Editing an antibody Fv against a gammaproteobacterial regulatory protein

The target was a regulatory protein from Gammaproteobacteria, or possibly one domain of it. The binding site spanned helices and adjoining loops.

Target sequence: MENLKHIIDSLGAAKVADLCGLSVRAVYKWRTSNSLPRTEYTGETRYSEILSQALEGSVSAEEIRHFSKPIKSGSAIIA

Starting Fv: VH: DVQLQESGPSLVKPSQTLSLTCSVTGDSKRIYIISWIRKFPGNRLEYMGYVQTERQKGYNPSLKSRISITRDTSKNQYYLDLNSVTTEDTATYYCANLILFYWGQGTLVTVSA VL: DIVLTQSPATLSVTPGNSVSLSCRASQSINTSLHWYQQKSHESPRLLIKYASELHSGIPSRFRGRGRGTRFRLSINSVETEDFGMYFCQQFRGMKATFGGGTKLEIK

Computed backbone of the complex, before any changes:
């Protein structure tokens, strides 16, 4: 099963926070919402690439962005 | 696996621009981020900076007026440009992915008149 | 910026004895501290990642520990192949710094 919650649990929230330069609390918010921040979808951040590299490429950055988009997405997401 | 290889001139004159290429081969789609590190004579290591995207890059403040790190994703190549070099820039230059802990073999660059 | 201070600068040891190397961070870096060995004319060789995780293929005589600001690398029963430079490195938010190194040399 592919979802952001599983990725965070697999890597460990502390490691994700360190790699991304975030607080552990911020990473727990991602885990709870099962979504990445809006900045990921504007292109201001590329946390999905950091996560994909930490997973040694087993899940692509594009896949991570896809299944991590906020639940209230009623609009098409432009790749 | 992934392999990183530095290439470029081994001798550069003072005041010129040092330009190096890091070529990524093997399973290169796993690599989004490349850092540049240099080792001075005397074994001191210095982190120079990284590139992820045009908007997601960072440079060591001591170098930021002289350094540019860029990438060409179609060629799986990453570039280091260091302007206005002096003899103090003589070092072995490495490219690396510090998330996966891959390092290139390094290339010695001597800055000499 | 995070500063890593390594001590001692040089450590002389007779093969077979054990040693401990220190790395101190200027602010807490949790467990984001990695240890490398570097011999002359070689790339850095990763020994320990995330303070205490032994890298694949590294002999078990190497052990890392620490969290926060104080970290140690231990080498139990030093072998002749272990002589060289040792660096600690922090990596957080896509920014890295390196310690000044510890030279491990034969006594």
């Amino acid at each position: 099963m592919e979802n952001l919650k599983h990725i965070i649990d697999s890597l460990g929230a502390a490691k994700v926070a360190d790699l991304c330069g975030l607080s552990v609390r911020a990473v727990y918010k991602w885990r709870t919402s099962n979504s990445l921040p809006r900045t990921e979808y504007t292109g201001e951040t590329r946390y999905s690439e950091i996560l994909s590299q930490a997973l040694e490429g087993s899940v692509s950055a594009e896949e991570i962005r896809h299944f991590s988009k906020p639940i209230k997405s009623g609009s098409a997401i432009i790749a | 696996d992934v392999q990183l290889q530095e290439s470029g001139p081994s001798l550069v004159k003072p005041s010129q621009t040092l330009s190096l290429t890091c070529s990524v081969t093997g399973d290169s789609k796993r690599i989004y981020i490349i850092s540049w590190i240099r080792k001075f004579p005397g074994n001191r290591l210095e982190y120079m900076g990284y590139v992820q995207t045009e908007r997601q890059k960072g440079y060591n403040p001591s170098l930021k007026s002289r350094i540019s790190i860029t990438r060409d994703t179609s060629k799986n190549q990453y570039y280091l440009d260091l302007n206005s070099v002096t003899t103090e820039d003589t070092a072995t230059y490495y490219c690396a992915n510090l998330i996966l802990f891959y390092w290139g073999q390094g290339t010695l660059v001597t800055v000499s008149a | 910026d995070i500063v890593l201070t390594q001590s001692p600068a040089t450590l002389s040891v007779t093969p077979g004895n054990s040693v401990s190397l220190s790395c101190r961070a200027s602010q807490s870096i949790n467990t984001s501290l990695h240890w490398y060995q570097q011999k002359s004319h070689e790339s850095p060789r990763l020994l320990i990642k995330y303070a205490s995780e032994l890298h694949s293929g590294i002999p078990s005589r190497f052990r890392g520990r620490g969290r926060g600001t104080r970290f140690r690398l231990s080498i139990n029963s030093v072998e002749t192949e272990d002589f060289g430079m040792y660096f600690c490195q922090q990596f957080r938010g896509m920014k890295a710094t390196f310690g000044g190194g510890t030279k491990l040399e034969i006594k």

Binder residues carry H: or L: for the heavy or light chain, target residues have no prefix, and numbering is sequential along each chain. All structures and binding outcomes here came from computation, not experiment.

In the starting model, the heavy chain gathered around E49 and Q53, while the light chain covered K15, D18 and L19. Each design was built from and compared with the best so far, called the reference.

Design 1, H:L100->I + L:G93->N, was predicted to strengthen binding and became the reference. In CDR-L3, L:N93 kept glycine's backbone hydrogen bond to D18 and added packing against G21. In CDR-H3, isoleucine only grazed Q53 and E56, where leucine had packed. Elsewhere, H:Y32 gained S52 and H:I33 gained I50, while CDR-H2 lost packing against R46. The new contacts may have outweighed the losses.

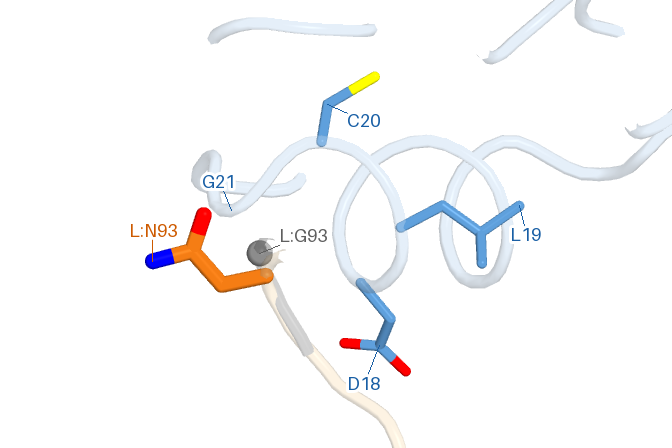
L:G93->N beside D18, L19, C20 and G21, with the old side chain gray, the new one orange and target residues blue. Throughout, dashed lines are the polar contacts of just the one model drawn; a bond that most other predictions lack is treated as absent in the text.

Design 2, H:Y32->H + L:Y50->L + L:N93->Q, was computed to be highly unfavorable. In the reference, H:Y32 of CDR-H1 lay against E49, S52, Q53 and A61, L:Y50 against K15, and L:N93 against G21. The variant could not be placed reliably, so its contacts offered no explanation.

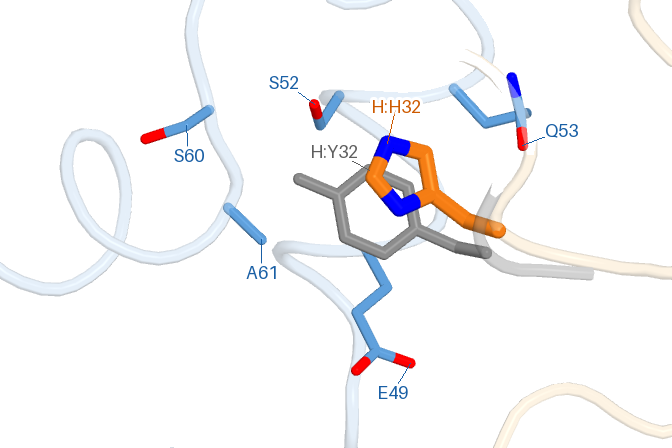
H:Y32->H laid onto the earlier design's pose, near E49, S52, Q53 and A61.

For design 3, H:Q52->A + L:S32->K, predicted binding was weaker. Alanine could not replace the hydrogen bond from H:Q52 in CDR-H2 to E49. In CDR-L1, serine had bonded to D18, whereas lysine reached the S58 backbone in a different binding arrangement. Losing those polar anchors may have let the Fv shift.

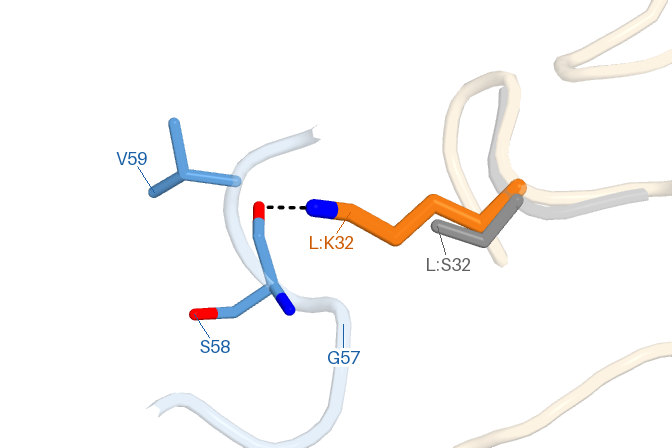
L:S32->K near G57, S58 and V59, with the old binder laid onto the new pose.

Design 4, H:R30->D + H:Y32->H, was predicted to destabilize the complex severely. H:R30 had only brushed Q53, whereas H:Y32 had packed broadly and hydrogen-bonded to S52 and the A61 backbone. No dependable structure emerged. The histidine, shared with design 2, was a suspect but had not been isolated.

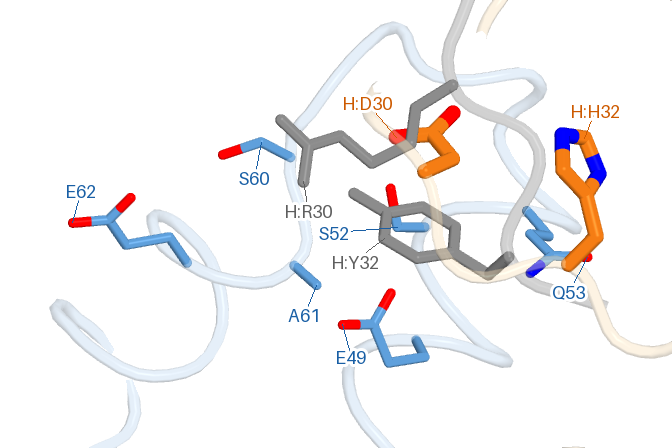
H:R30->D + H:Y32->H near E49, S52, Q53, A61 and E62.

With H:I99->Y + L:M94->W, design 5 had far weaker predicted binding. H:I99 had nestled against L19, Q53 and A54, and L:M94 against I50. Bulky rings may not fit this largely nonpolar patch, though the new model was too uncertain to show it.

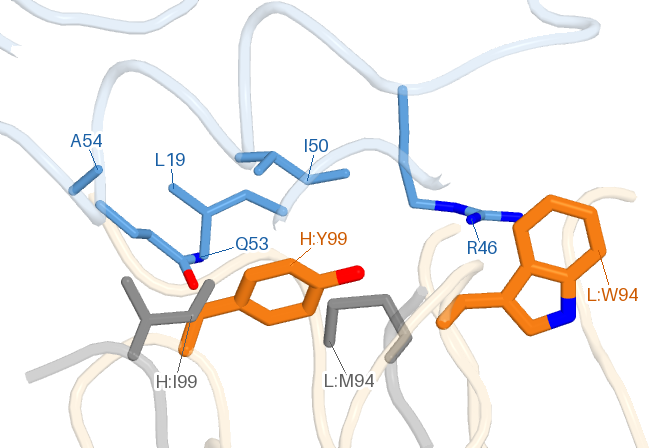
H:I99->Y + L:M94->W near L19, R46, I50, Q53 and A54.

Design 6, H:Y32->N + L:Y50->D, left predicted binding about unchanged, and the reference stayed. The Fv sat differently, with H:N32 trading tyrosine's broad contacts for packing and a hydrogen bond at E56. In CDR-L2, L:D50 left K15 and bonded to N3, close to the like-charged D9. The alternative contacts apparently compensated for those lost.

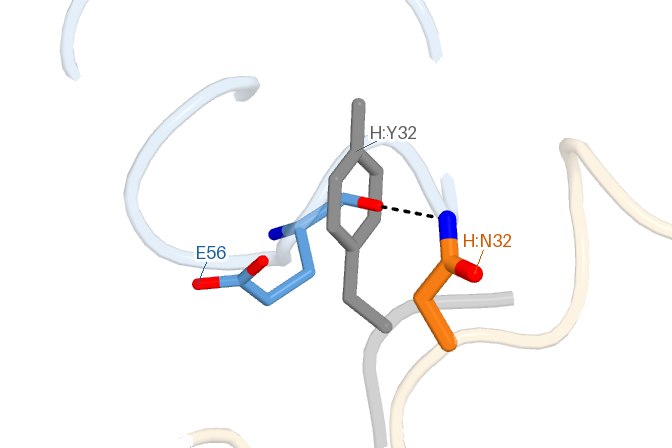
H:Y32->N near E56, with the old binder laid onto the new pose.

Design 7, H:R30->T + L:N30->D, was predicted to weaken binding greatly. The original residues had only skimmed Q53 and A14, respectively, and the variant had no reliable placement, so contacts did not explain the loss. Making the binder more negative near an acid-rich site was one possible cause.

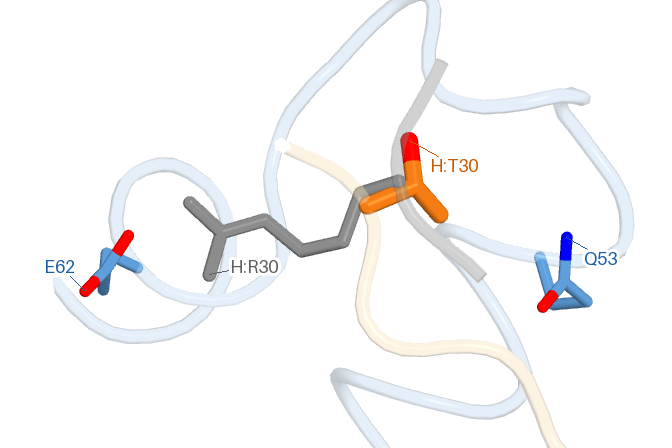
H:R30->T laid onto the earlier design's pose, near Q53 and E62.

Design 8, H:Y32->S + L:R92->L + L:N93->D, was computed to be strongly unfavorable. Both light-chain positions lost steady contact, giving up the L:R92 salt bridge and the L:N93 backbone bond to D18. The Fv moved, and H:S32 bonded to S58 and E63 instead of the Q53 region, which seemed a poor exchange.

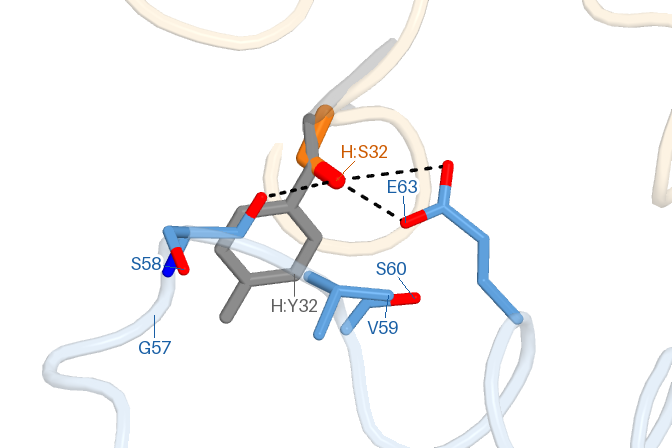
H:Y32->S near S58, S60 and E63, with the old binder laid onto the new pose.

In design 9, H:Y32->V + L:N93->Y was predicted to weaken binding. Valine retained Q53 but lost E49, S52 and A61. L:Y93 spread over C20, T45, R46, Y47 and I50, and its backbone bond moved from D18 to L19. The H:T53 bond to E49 and the H:E54 salt bridge to R46 also disappeared. Broader light-chain contact apparently did not repay the heavy-chain losses.

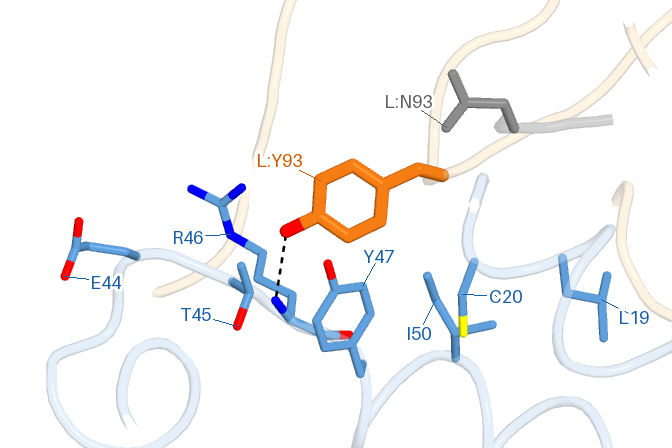
L:N93->Y near L19, C20, T45, R46, Y47 and I50.

Design 10, H:Q52->N + L:R92->Y, was predicted to destabilize the complex. The shorter amide still bonded to E49, but tyrosine exchanged the D18 salt bridge for a hydrogen bond to Y47. H:Y32 also lost its bonds to S52 and A61. The missing charge pair plausibly contributed.

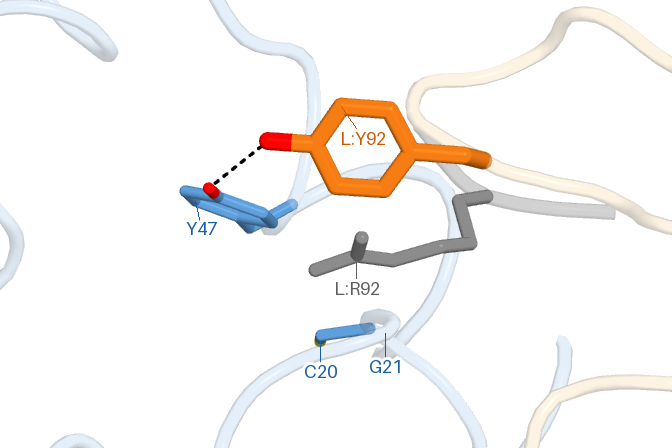
L:R92->Y near C20, G21 and Y47, with the old binder laid onto the new pose.

For design 11, H:R30->K + H:N97->T + L:S32->T, predicted binding was much weaker. H:R30 had been peripheral, but H:N97 had hydrogen-bonded to Q53 and L:S32 to D18. Branched threonines may have upset those bonds, although no trustworthy structure was available to check.

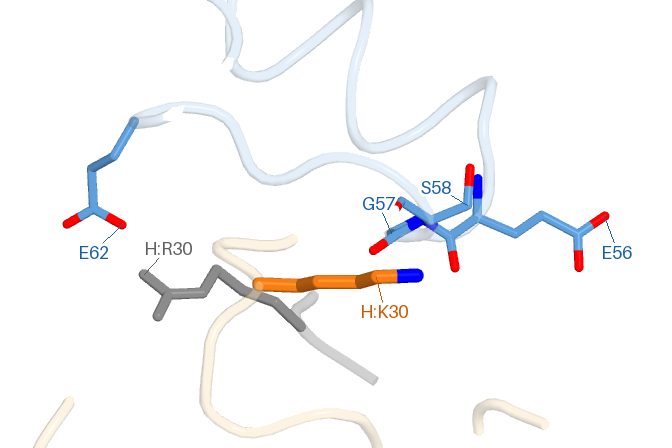
H:R30->K laid onto the earlier design's pose, near E56, G57, S58 and E62.

Design 12, H:R30->T + H:T53->G, was computed to be favorable and became the reference. H:T30 only brushed Q53, as arginine had, and glycine gave up threonine's packing and hydrogen bond with E49. The H:E54 salt bridge to R46 was lost, and H:R55 approached that like-charged residue. These contacts did not explain the gain. Since design 7 shared H:R30->T, the accompanying edit evidently mattered.

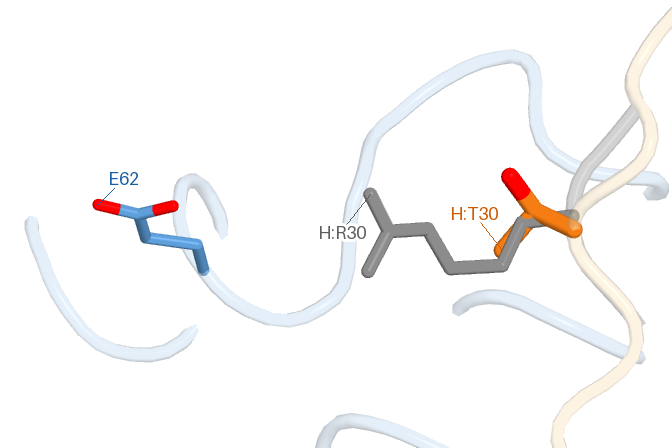
H:R30->T near E62.

Design 13, H:Q52->E + L:S32->Y, was predicted to weaken binding sharply. H:Q52 had bonded to E49 and the R46 backbone, and L:S32 to D18. Glutamate could repel E49 and tyrosine could crowd D18, but the modelled placement was too uncertain to confirm either.

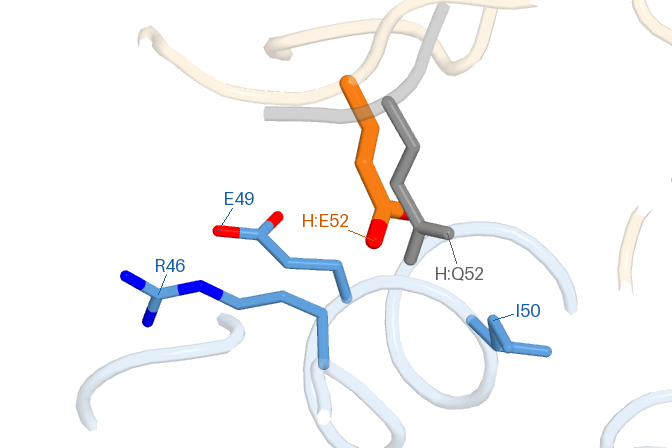
H:Q52->E near R46, E49 and I50.

In design 14, H:G53->P + H:I100->V was computed to be unfavorable. Proline packed against E49 and valine against E56, where contact had been faint. However, H:Y32 lost its packing with E49 and S52 and its backbone bond to Q53. A stiffer CDR-H2 may have disturbed the neighboring loop.

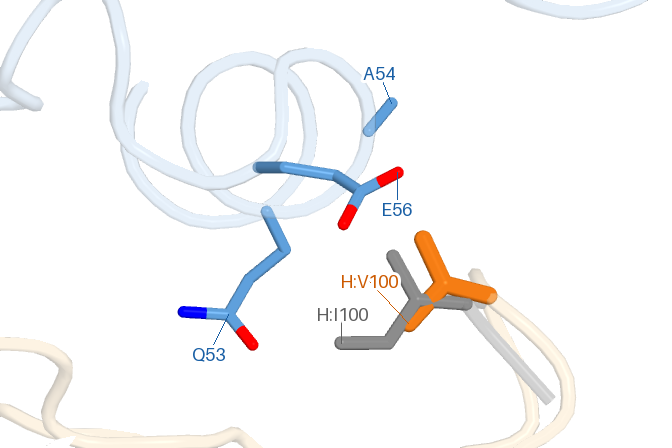
H:I100->V near Q53, A54 and E56.

Design 15, H:G53->R + H:E54->G + L:H55->R, was predicted to stabilize the complex and became the reference. H:R53 and H:G54 both bonded to E49 through their backbones, where their predecessors had made little or no contact. H:I33 gained a backbone bond to Q53, and the like-charge approach of H:R55 to R46 disappeared, though some packing at Q53 and D18 was lost. Neither L:H55 nor L:R55 made steady contact. The gain may have come from a better-fitting CDR-H2 backbone and the removal of an acid near E49.

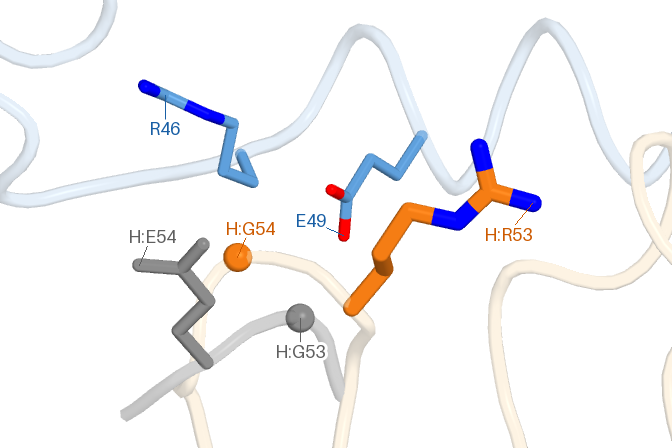
H:G53->R + H:E54->G near R46 and E49.

Design 15 was the best overall, with a confidently modelled interface and far stronger predicted binding than the start. It carried H:R30->T + H:T53->R + H:E54->G + H:L100->I + L:H55->R + L:G93->N.

Final Fv: VH: DVQLQESGPSLVKPSQTLSLTCSVTGDSKTIYIISWIRKFPGNRLEYMGYVQRGRQKGYNPSLKSRISITRDTSKNQYYLDLNSVTTEDTATYYCANLIIFYWGQGTLVTVSA VL: DIVLTQSPATLSVTPGNSVSLSCRASQSINTSLHWYQQKSHESPRLLIKYASELRSGIPSRFRGRGRGTRFRLSINSVETEDFGMYFCQQFRNMKATFGGGTKLEIK

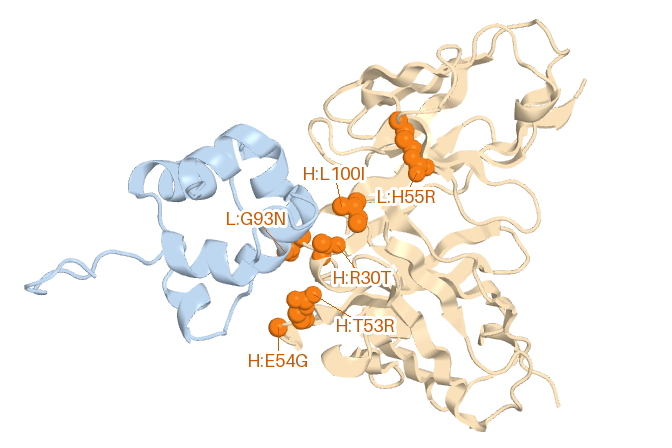
The final complex, with the target pale blue, the binder pale orange and side chains that differ from the start as orange spheres.

Because edits always came in groups, preferences at single positions remained inferences. The predictions favored polar anchors at D18, E49 and Q53. D18 took a small hydroxyl at L:S32, a positive charge at L:R92 and the backbone of L:N93. E49 took a neutral amide at H:Q52 and backbone bonds from H:R53 and H:G54. Q53 was held by the H:N97 amide and the CDR-H1 backbone, beside the broadly packed ring of H:Y32. Between these anchors, nonpolar H:I33, H:I99, L:F91 and L:M94 covered L19, I50 and A54.

The predictions disfavored designs that put large rings at H:99 and L:94 together, enlarged L:S32, removed the L:R92 charge, placed acids at H:52 or L:30, or put proline at H:53. They also favored keeping H:Y32, whose replacement at best broke even in a different binding arrangement.